The target was a plasmid stabilization system protein from Pseudomonadota: MAIALTTQITEQTLNIIQSFKAERIPLSEAEDFVSNLLEKAIVDIEANPLQYPIDQTALLLGVRLHRWLDPTGKYICLFRYLPATDEVILDIFANTKQDWLSLLYLVQISRP

The starting binder was an antibody Fv: VH: QVQLQQSGPRLVRPSQTLSLTCAISGDSVTNVYAAWSWIRQSPSRGLEWLGRTIWRGKPRNDYAVSVKSRITVNPDTSRNQFTLQLNSVTPEDTALYYCARFGYNVEERSFGYWGQGTLVTVSS VL: QSALTQPASVSGSPGQSITISCTGTSSDVEYIDYVSWYQQHPDKAPKVLLYDVSKRPSGVSSRFSGSKSGNTASLTISGLQAEDQADYHCSSYTTNKTYVFGGGTKLTVL

Here is the predicted structure of the unmutated complex.
Amino acid sequence: MAIALTTQITEQTLNIIQSFKAERIPLSEAEDFVSNLLEKAIVDIEANPLQYPIDQTALLLGVRLHRWLDPTGKYICLFRYLPATDEVILDIFANTKQDWLSLLYLVQISRP
Amino acid sequence: QVQLQQSGPRLVRPSQTLSLTCAISGDSVTNVYAAWSWIRQSPSRGLEWLGRTIWRGKPRNDYAVSVKSRITVNPDTSRNQFTLQLNSVTPEDTALYYCARFGYNVEERSFGYWGQGTLVTVSS
Amino acid sequence: QSALTQPASVSGSPGQSITISCTGTSSDVEYIDYVSWYQQHPDKAPKVLLYDVSKRPSGVSSRFSGSKSGNTASLTISGLQAEDQADYHCSSYTTNKTYVFGGGTKLTVL
């Protein structure tokens, strides 16, 4: 099984989701939602990162990222797999209706 | 803010089990962004990583090959701590033992927080 | 028998720059892009100086820098000071999902 890593951008994108949730539900419930979303993505992706397809929208913009979709179909995680170390980097989380494309340039700048 | 406080015996007899505890404050043993690790130091081997536990809804553990048959690392979620058990110790297990937190955020990817160290002597 | 080899000792005078090497010795070690460096004063726990070869945590002096070339990572300490006298350890992630440390380097400030 792979090991999932996060970045500051990952955490910022999760905080955005949490903030939108907190507009409609108590903050503690929004925090639990984001924690559960992250945990589900980690468990699924670490088990078999390569089963997840390359996101075609990001690819058209020159960024090769795999796409994970949560069970509800409302949230995505875009991630990269590092085969040399069997690691995955969870680059961003987003609601499928959000304009997450503007965040991809931050991923490009933060890559080694 | 993250602090690691070690406890456990300083003298263990050969063939017995070495048991150490690391209490965590300022973070959680269930933090999915962290690995909770044991590292020892001796003059002959320097720093030696022994193993870790990571939380993925349940413990997931990895151990150094050199100790894999004798080591167990356990999280205790109710007390926010984790333990080392090293079975069948010999004098070669005499070392300064550290617990440490490894951060899985790529801006941290290192052992950024260490316990104070516990010198364990294995002798009759 | 560490997968990471360091010189046993290095020395320098105040104000000089010194470099400590950390060389991978095994094909099983995914070592060079993930090297971390730790400083350890006597009777104290190690303190991280660098991770991922050259990245410096908040609060670590810019006098500490890192680089890699081929199979070797290097820690450079510029403007050497008396308090830099310590042991220095490199570490890396392995392909077996474990970590290894180099044998350590004693830095003496003359």
């Amino acid at each position: 099984m792979a090991i999932a890593l996060t970045t500051q951008i990952t955490e910022q994108t999760l905080n955005i989701i949490q903030s939108f949730k907190a507009e409609r539900i108590p903050l503690s419930e929004a925090e639990d939602f984001v924690s559960n979303l992250l945990e589900k993505a980690i468990v699924d992706i670490e088990a078999n990162p390569l089963q997840y397809p390359i996101d075609q929208t990001a690819l058209l913009l020159g960024v090769r990222l795999h796409r994970w979709l949560d069970p509800t179909g409302k949230y995505i995680c875009l991630f990269r797999y590092l085969p040399a170390t069997d690691e995955v980097i969870l680059d961003i989380f987003a609601n499928t209706k959000q304009d997450w494309l503007s965040l991809l340039y931050l991923v490009q700048i933060s890559r080694p | 803010q993250v602090q690691l406080q070690q406890s456990g015996p300083r003298l263990v007899r050969p063939s017995q089990t070495l048991s150490l505890t690391c209490a965590i404050s300022g973070d959680s043993v269930t933090n999915v962004y962290a690995a909770w690790s044991w590292i020892r130091q001796s003059p002959s081997r320097g720093l030696e990583w022994l193993g870790r536990t990571i939380w993925r809804g349940k413990p997931r553990n990895d151990y150094a090959v050199s100790v894999k048959s004798r080591i167990t690392v356990n999280p205790d979620t109710s007390r926010n701590q984790f333990t080392l058990q090293l079975n069948s110790v010999t004098p070669e297990d005499t070392a300064l033992y550290y617990c440490a937190r490894f951060g899985y955020n790529v801006e941290e990817r290192s052992f950024g927080y260490w316990g104070q160290g516990t010198l364990v002597t294995v002798s009759s | 028998q560490s997968a990471l080899t360091q010189p046993a000792s290095v020395s320098g005078s105040p104000g000089q720059s010194i470099t400590i090497s950390c060389t991978g010795t095994s094909s099983d070690v995914e070592y060079i892009d993930y090297v971390s460096w730790y400083q350890q004063h006597p009777d104290k726990a190690p303190k991280v100086l660098l991770y991922d070869v050259s990245k410096r945590p908040s609060g670590v002096s810019s006098r500490f820098s890192g680089s890699k070339s081929g199979n070797t990572a290097s820690l450079t300490i510029s403007g050497l000071q008396a308090e830099d006298q310590a042991d220095y350890h490199c570490s890396s992630y392995t392909t077996n999902k474990t970590y290894v440390f180099g044998g350590g380097t004693k830095l003496t400030v003359l």

The site took in the target's N-terminal stretch from M1 to T7, a loop and strand running from A84 to I89, and helical surfaces around E11 and between L38 and E46. Binder residues carry H: or L: for the heavy or light chain, target residues have no prefix, and numbering is sequential along each chain. Every structure and binding outcome here was computed rather than measured.

The first variant, H:Y104L, was predicted to be a far stronger binder than the start. The starting design had no reliable placement on the target. With leucine at this CDR-H3 position, the side chain rested against L5 and the backbone hydrogen-bonded to the backbone of T6. A compact aliphatic group probably suited L5 better than a bulky phenol, letting the main chains draw together. This became the running best.

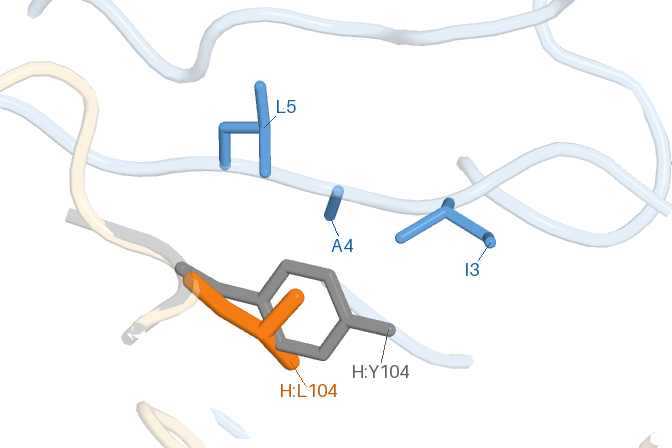
H:Y104L beside target I3, A4 and L5, with the old side chain gray, the new one orange and target residues blue. These views use one predicted model apiece and draw its polar contacts as dashes; some don't hold up in repeat predictions, and the text doesn't count them.

The H:W55N/H:V106H variant was likely to bind far less avidly than the running best. H:W55 in CDR-H2 had made no lasting contact, but H:V106 in CDR-H3 had nestled against L5, T7 and I89 while pairing its backbone with T6. No convincing complex formed afterward. A polar ring in that largely greasy spot was the likelier culprit, although the tryptophan could have been supporting its own loop.

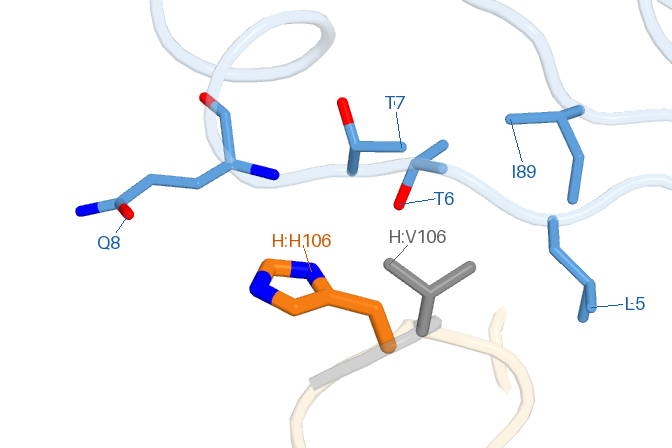
H:V106H with target L5, T6, T7, Q8 and I89.

In the model, H:R60V/H:E107T seemed to hurt binding badly. H:R60 in CDR-H2 had hydrogen-bonded to the backbone of M1 and A2 and formed a salt bridge with E46. H:E107 in CDR-H3 had lain against T7 and Q8, bonding to the Q8 backbone. The variant found no dependable pose. Valine has neither the reach nor the charge of arginine, a plausible cause, though the paired changes could not be separated.

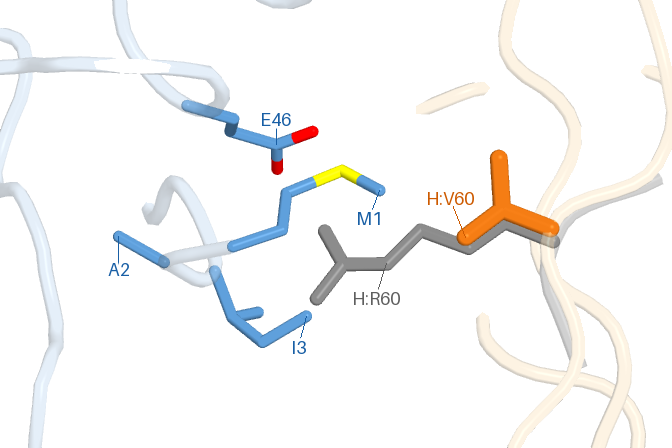
H:R60V near target M1, A2, I3 and E46.

With H:R52F/H:E107N, the binder was predicted to be weaker than the running best. H:52 in CDR-H2 only grazed I3, whether as arginine or phenylalanine. The shorter H:N107 gave up the T7 contact and the bond to the Q8 backbone, and merely brushed Q8. Either that loosening or an indirect effect of the phenylalanine could have been responsible.

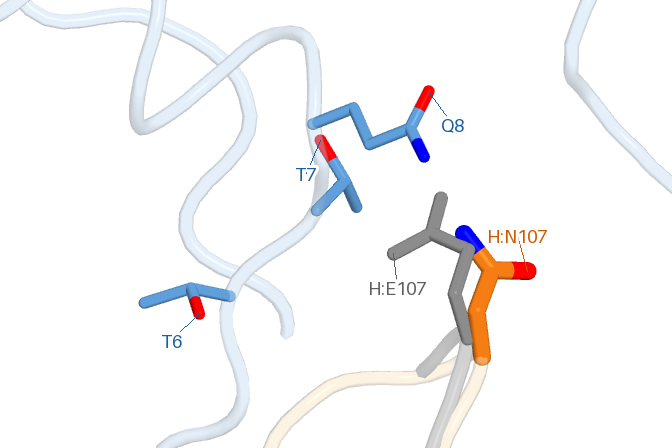
H:E107N alongside target T6, T7 and Q8.

The H:G57T/L:E30R variant was expected to bind about as well as the running best. In CDR-H2, threonine kept the glycine's backbone hydrogen bond to E39 and added some packing against that residue. In CDR-L1, L:E30 had skimmed A84, and the arginine found no steady partner. These modest shifts brought no net gain, and neither change was kept.

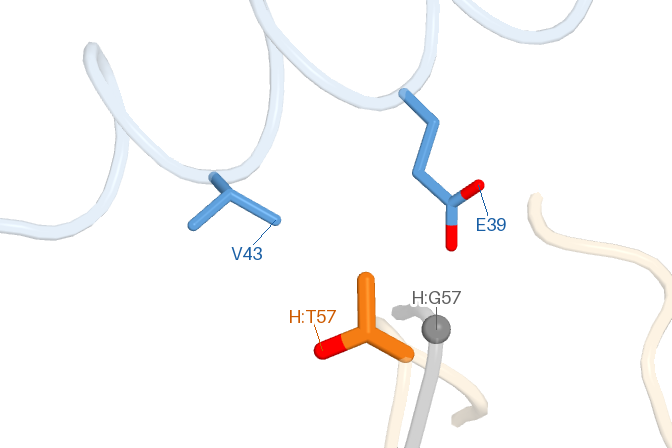
H:G57T next to target E39 and V43.

H:R60I/H:L104H appeared to cut predicted binding sharply, leaving the antibody without a trustworthy position. Isoleucine could not reproduce the bonds from H:R60 to M1, A2 and E46, while histidine put a polar ring where H:L104 had met the hydrophobic L5. Either mismatch might have been enough.

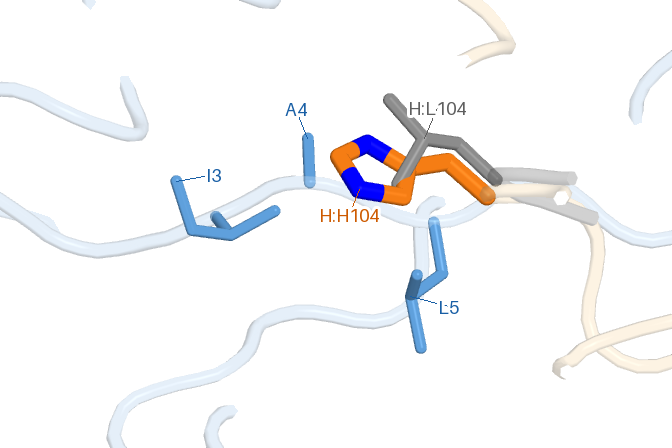
H:L104H with target I3, A4 and L5.

The binder carrying H:R56M/H:V106K was computed to be far weaker than the running best. H:R56 in CDR-H2 had stretched along I42 and paired with the negative charge of E46, an attraction that neutral methionine cannot offer. Lysine, meanwhile, brought a charge to the valine's place between L5, T7 and I89. No clear binding mode remained, and both changes may have contributed.

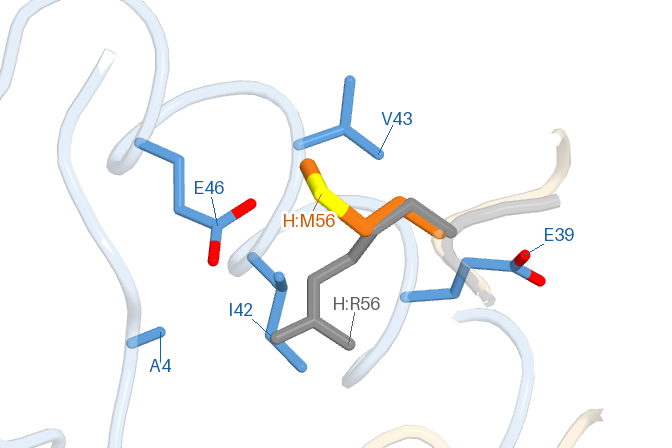
H:R56M, laid onto the earlier design's pose, with target A4, E39, I42, V43 and E46.

The H:R52S/H:N105G variant was predicted to bind much less avidly than the running best. H:R52 had only a glancing contact with I3, whereas H:N105 in CDR-H3 had hydrogen-bonded to T6 and E11. The new pose was too uncertain to read. Glycine may have made the loop too flexible, or the large arginine may have had a structural role that its target contacts did not reveal.

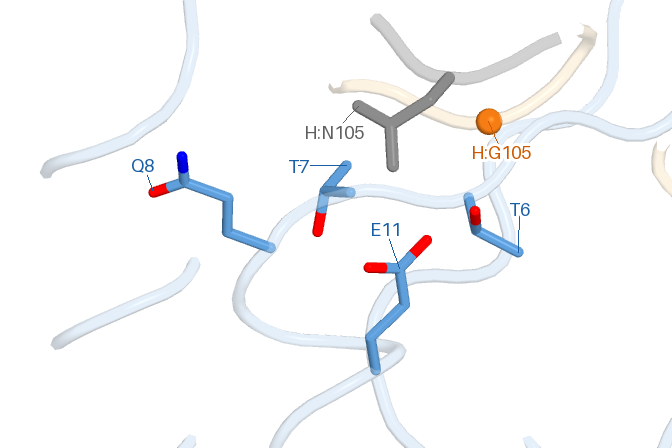
H:N105G among target T6, T7, Q8 and E11.

Modelled binding seemed to suffer heavily from H:V106H/L:Y93K. L:Y93 in CDR-L3 had been just within reach of E87, so a lysine there was chemically reasonable, yet no credible complex emerged. Suspicion again fell on histidine replacing the valine beside L5, T7 and I89, though it had again come with a second change.

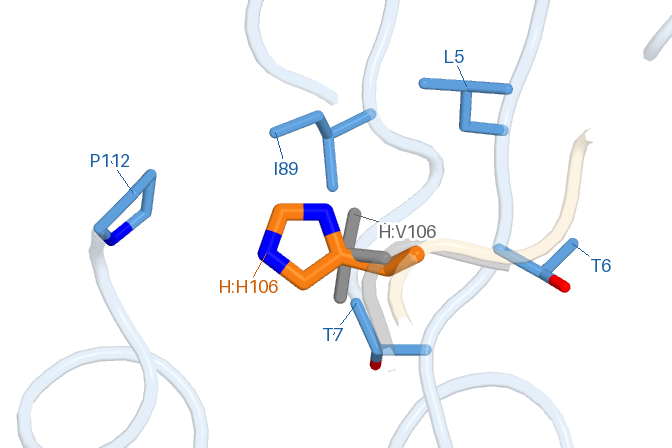
H:V106H shown with target L5, T6, T7, I89 and P112.

H:V106N alone gave a far weaker predicted binder than the running best. Valine's packing and its backbone bond to T6 gave way to an unsettled pose, and this time the loss belonged to a single position. Asparagine is not much larger than valine, which suggested that polarity was the trouble: an amide pressed against L5 and I89 would shed water and get little back.

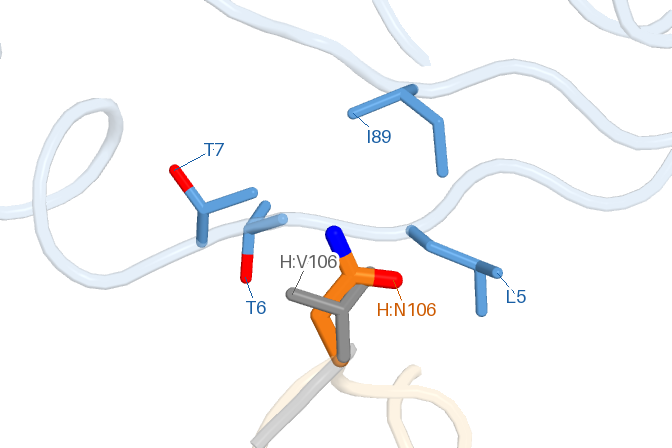
H:V106N beside target L5, T6, T7 and I89.

The H:N105S/L:Y31L variant was expected to bind more avidly than the running best. Serine dropped the asparagine's hydrogen bonds to T6 and E11 and only lightly touched L5 and T6. In CDR-L1, L:Y31 had leaned on A84 and T85 and bonded to the A84 backbone, while leucine made no consistent contact. H:V106 also lost its packing against L5. The contacts therefore did not explain the gain, but the pair was carried forward as the new running best.

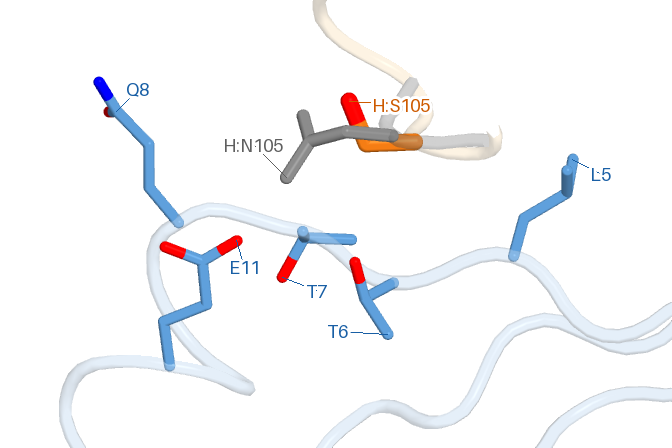
H:N105S with target L5, T6, T7, Q8 and E11.

H:V106L seemed neutral for predicted binding. Leucine kept the backbone bond to T6 and sat against T7 and I89, just as valine had. Set beside the histidine, lysine and asparagine variants, this implied that the position could take a little more bulk provided it stayed aliphatic. The running best retained valine.

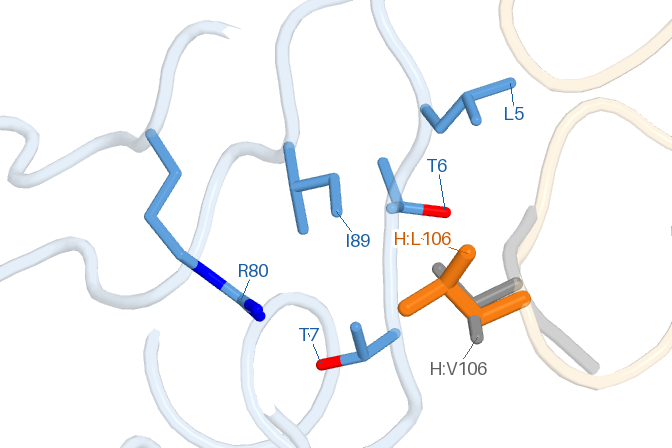
H:V106L near target L5, T6, T7, R80 and I89.

With H:Y33R/L:Y93R, the binder was predicted to be far stronger than the running best. In CDR-H1, H:Y33 had rested on T6 and L38, and the arginine instead formed a salt bridge with E11. In CDR-L3, L:R93 kept the tyrosine's contact with T85, hydrogen-bonded to that residue's backbone and made a salt bridge with E87.

Elsewhere, H:V32 gained contact with E39, H:R56 reached V43 and L:Y34 bonded to E87, while H:G57 lost its bond to E39. Matching acidic residues with long, positive side chains probably drove the improvement, though neither arginine could be credited alone. Both joined the running best.

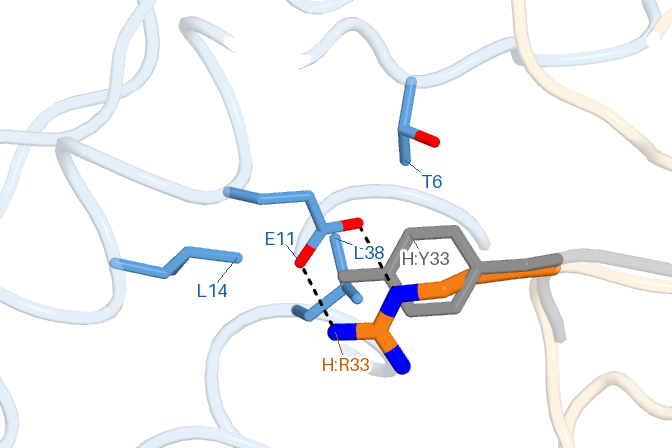
H:Y33R among target T6, E11, L14 and L38.

The L:Y34R variant was modelled as binding about as well as the running best. This CDR-L1 tyrosine had touched T85 and hydrogen-bonded to E87. Arginine made a salt bridge with E87, but L:R93 lost its own, so the glutamate had apparently just traded partners. The tyrosine stayed.

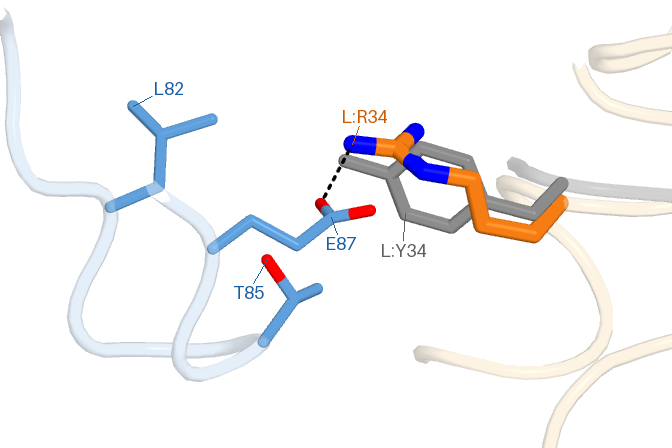
L:Y34R next to target L82, T85 and E87.

On its own, H:E107N seemed to leave computed binding about the same. Asparagine let go of T7 but kept the packing on Q8 and the bond to its backbone. H:S105 gained a bond to the T6 backbone, and L:K97 lost one to the M1 backbone. The glutamate's charge thus looked dispensable, hinting that H:R52F had mattered in the earlier pairing, although the surrounding design had since changed. The asparagine was not adopted.

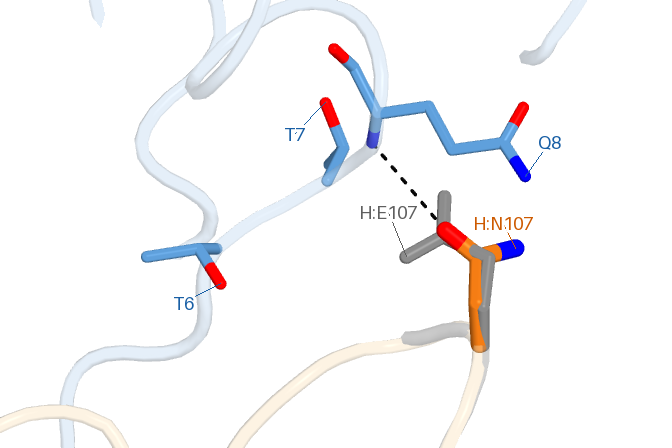
H:E107N beside target T6, T7 and Q8.

The best design overall combined H:Y33R/H:Y104L/H:N105S/L:Y31L/L:Y93R, had a confidently modelled interface and was predicted to bind far better than the start: VH: QVQLQQSGPRLVRPSQTLSLTCAISGDSVTNVRAAWSWIRQSPSRGLEWLGRTIWRGKPRNDYAVSVKSRITVNPDTSRNQFTLQLNSVTPEDTALYYCARFGLSVEERSFGYWGQGTLVTVSS VL: QSALTQPASVSGSPGQSITISCTGTSSDVELIDYVSWYQQHPDKAPKVLLYDVSKRPSGVSSRFSGSKSGNTASLTISGLQAEDQADYHCSSRTTNKTYVFGGGTKLTVL

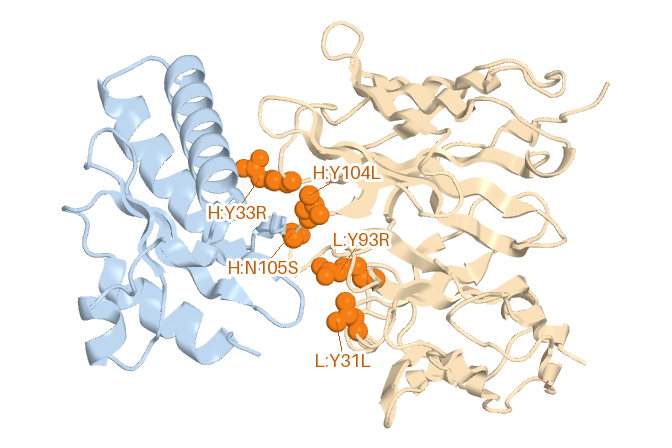
The whole final complex, with the target pale blue, the binder pale orange and side chains that differ from the start as orange spheres.

Against this target, the predictions favored a CDR-H3 that paired its backbone with T6 and presented aliphatic side chains: leucine at H:104 against L5, and valine or leucine at H:106 against T7 and I89. Next door, H:107 could hold the Q8 backbone with either glutamate or asparagine, while H:V32 in CDR-H1 covered the helix at L38, E39 and I42.

Around that core, they favored long, positive side chains facing the target's acids. H:R33 met E11, H:R56 and H:R60 met E46, H:R109 and L:R93 met E87, and L:K97 met D86. Yet another arginine aimed at E87 added nothing. The clearest things to avoid were a polar side chain at H:106 and tyrosine at H:104. On the less direct evidence of paired changes, the predictions also argued against a charge at H:106, histidine at H:104, glycine at H:105, and giving up the arginines at H:52, H:56 or H:60.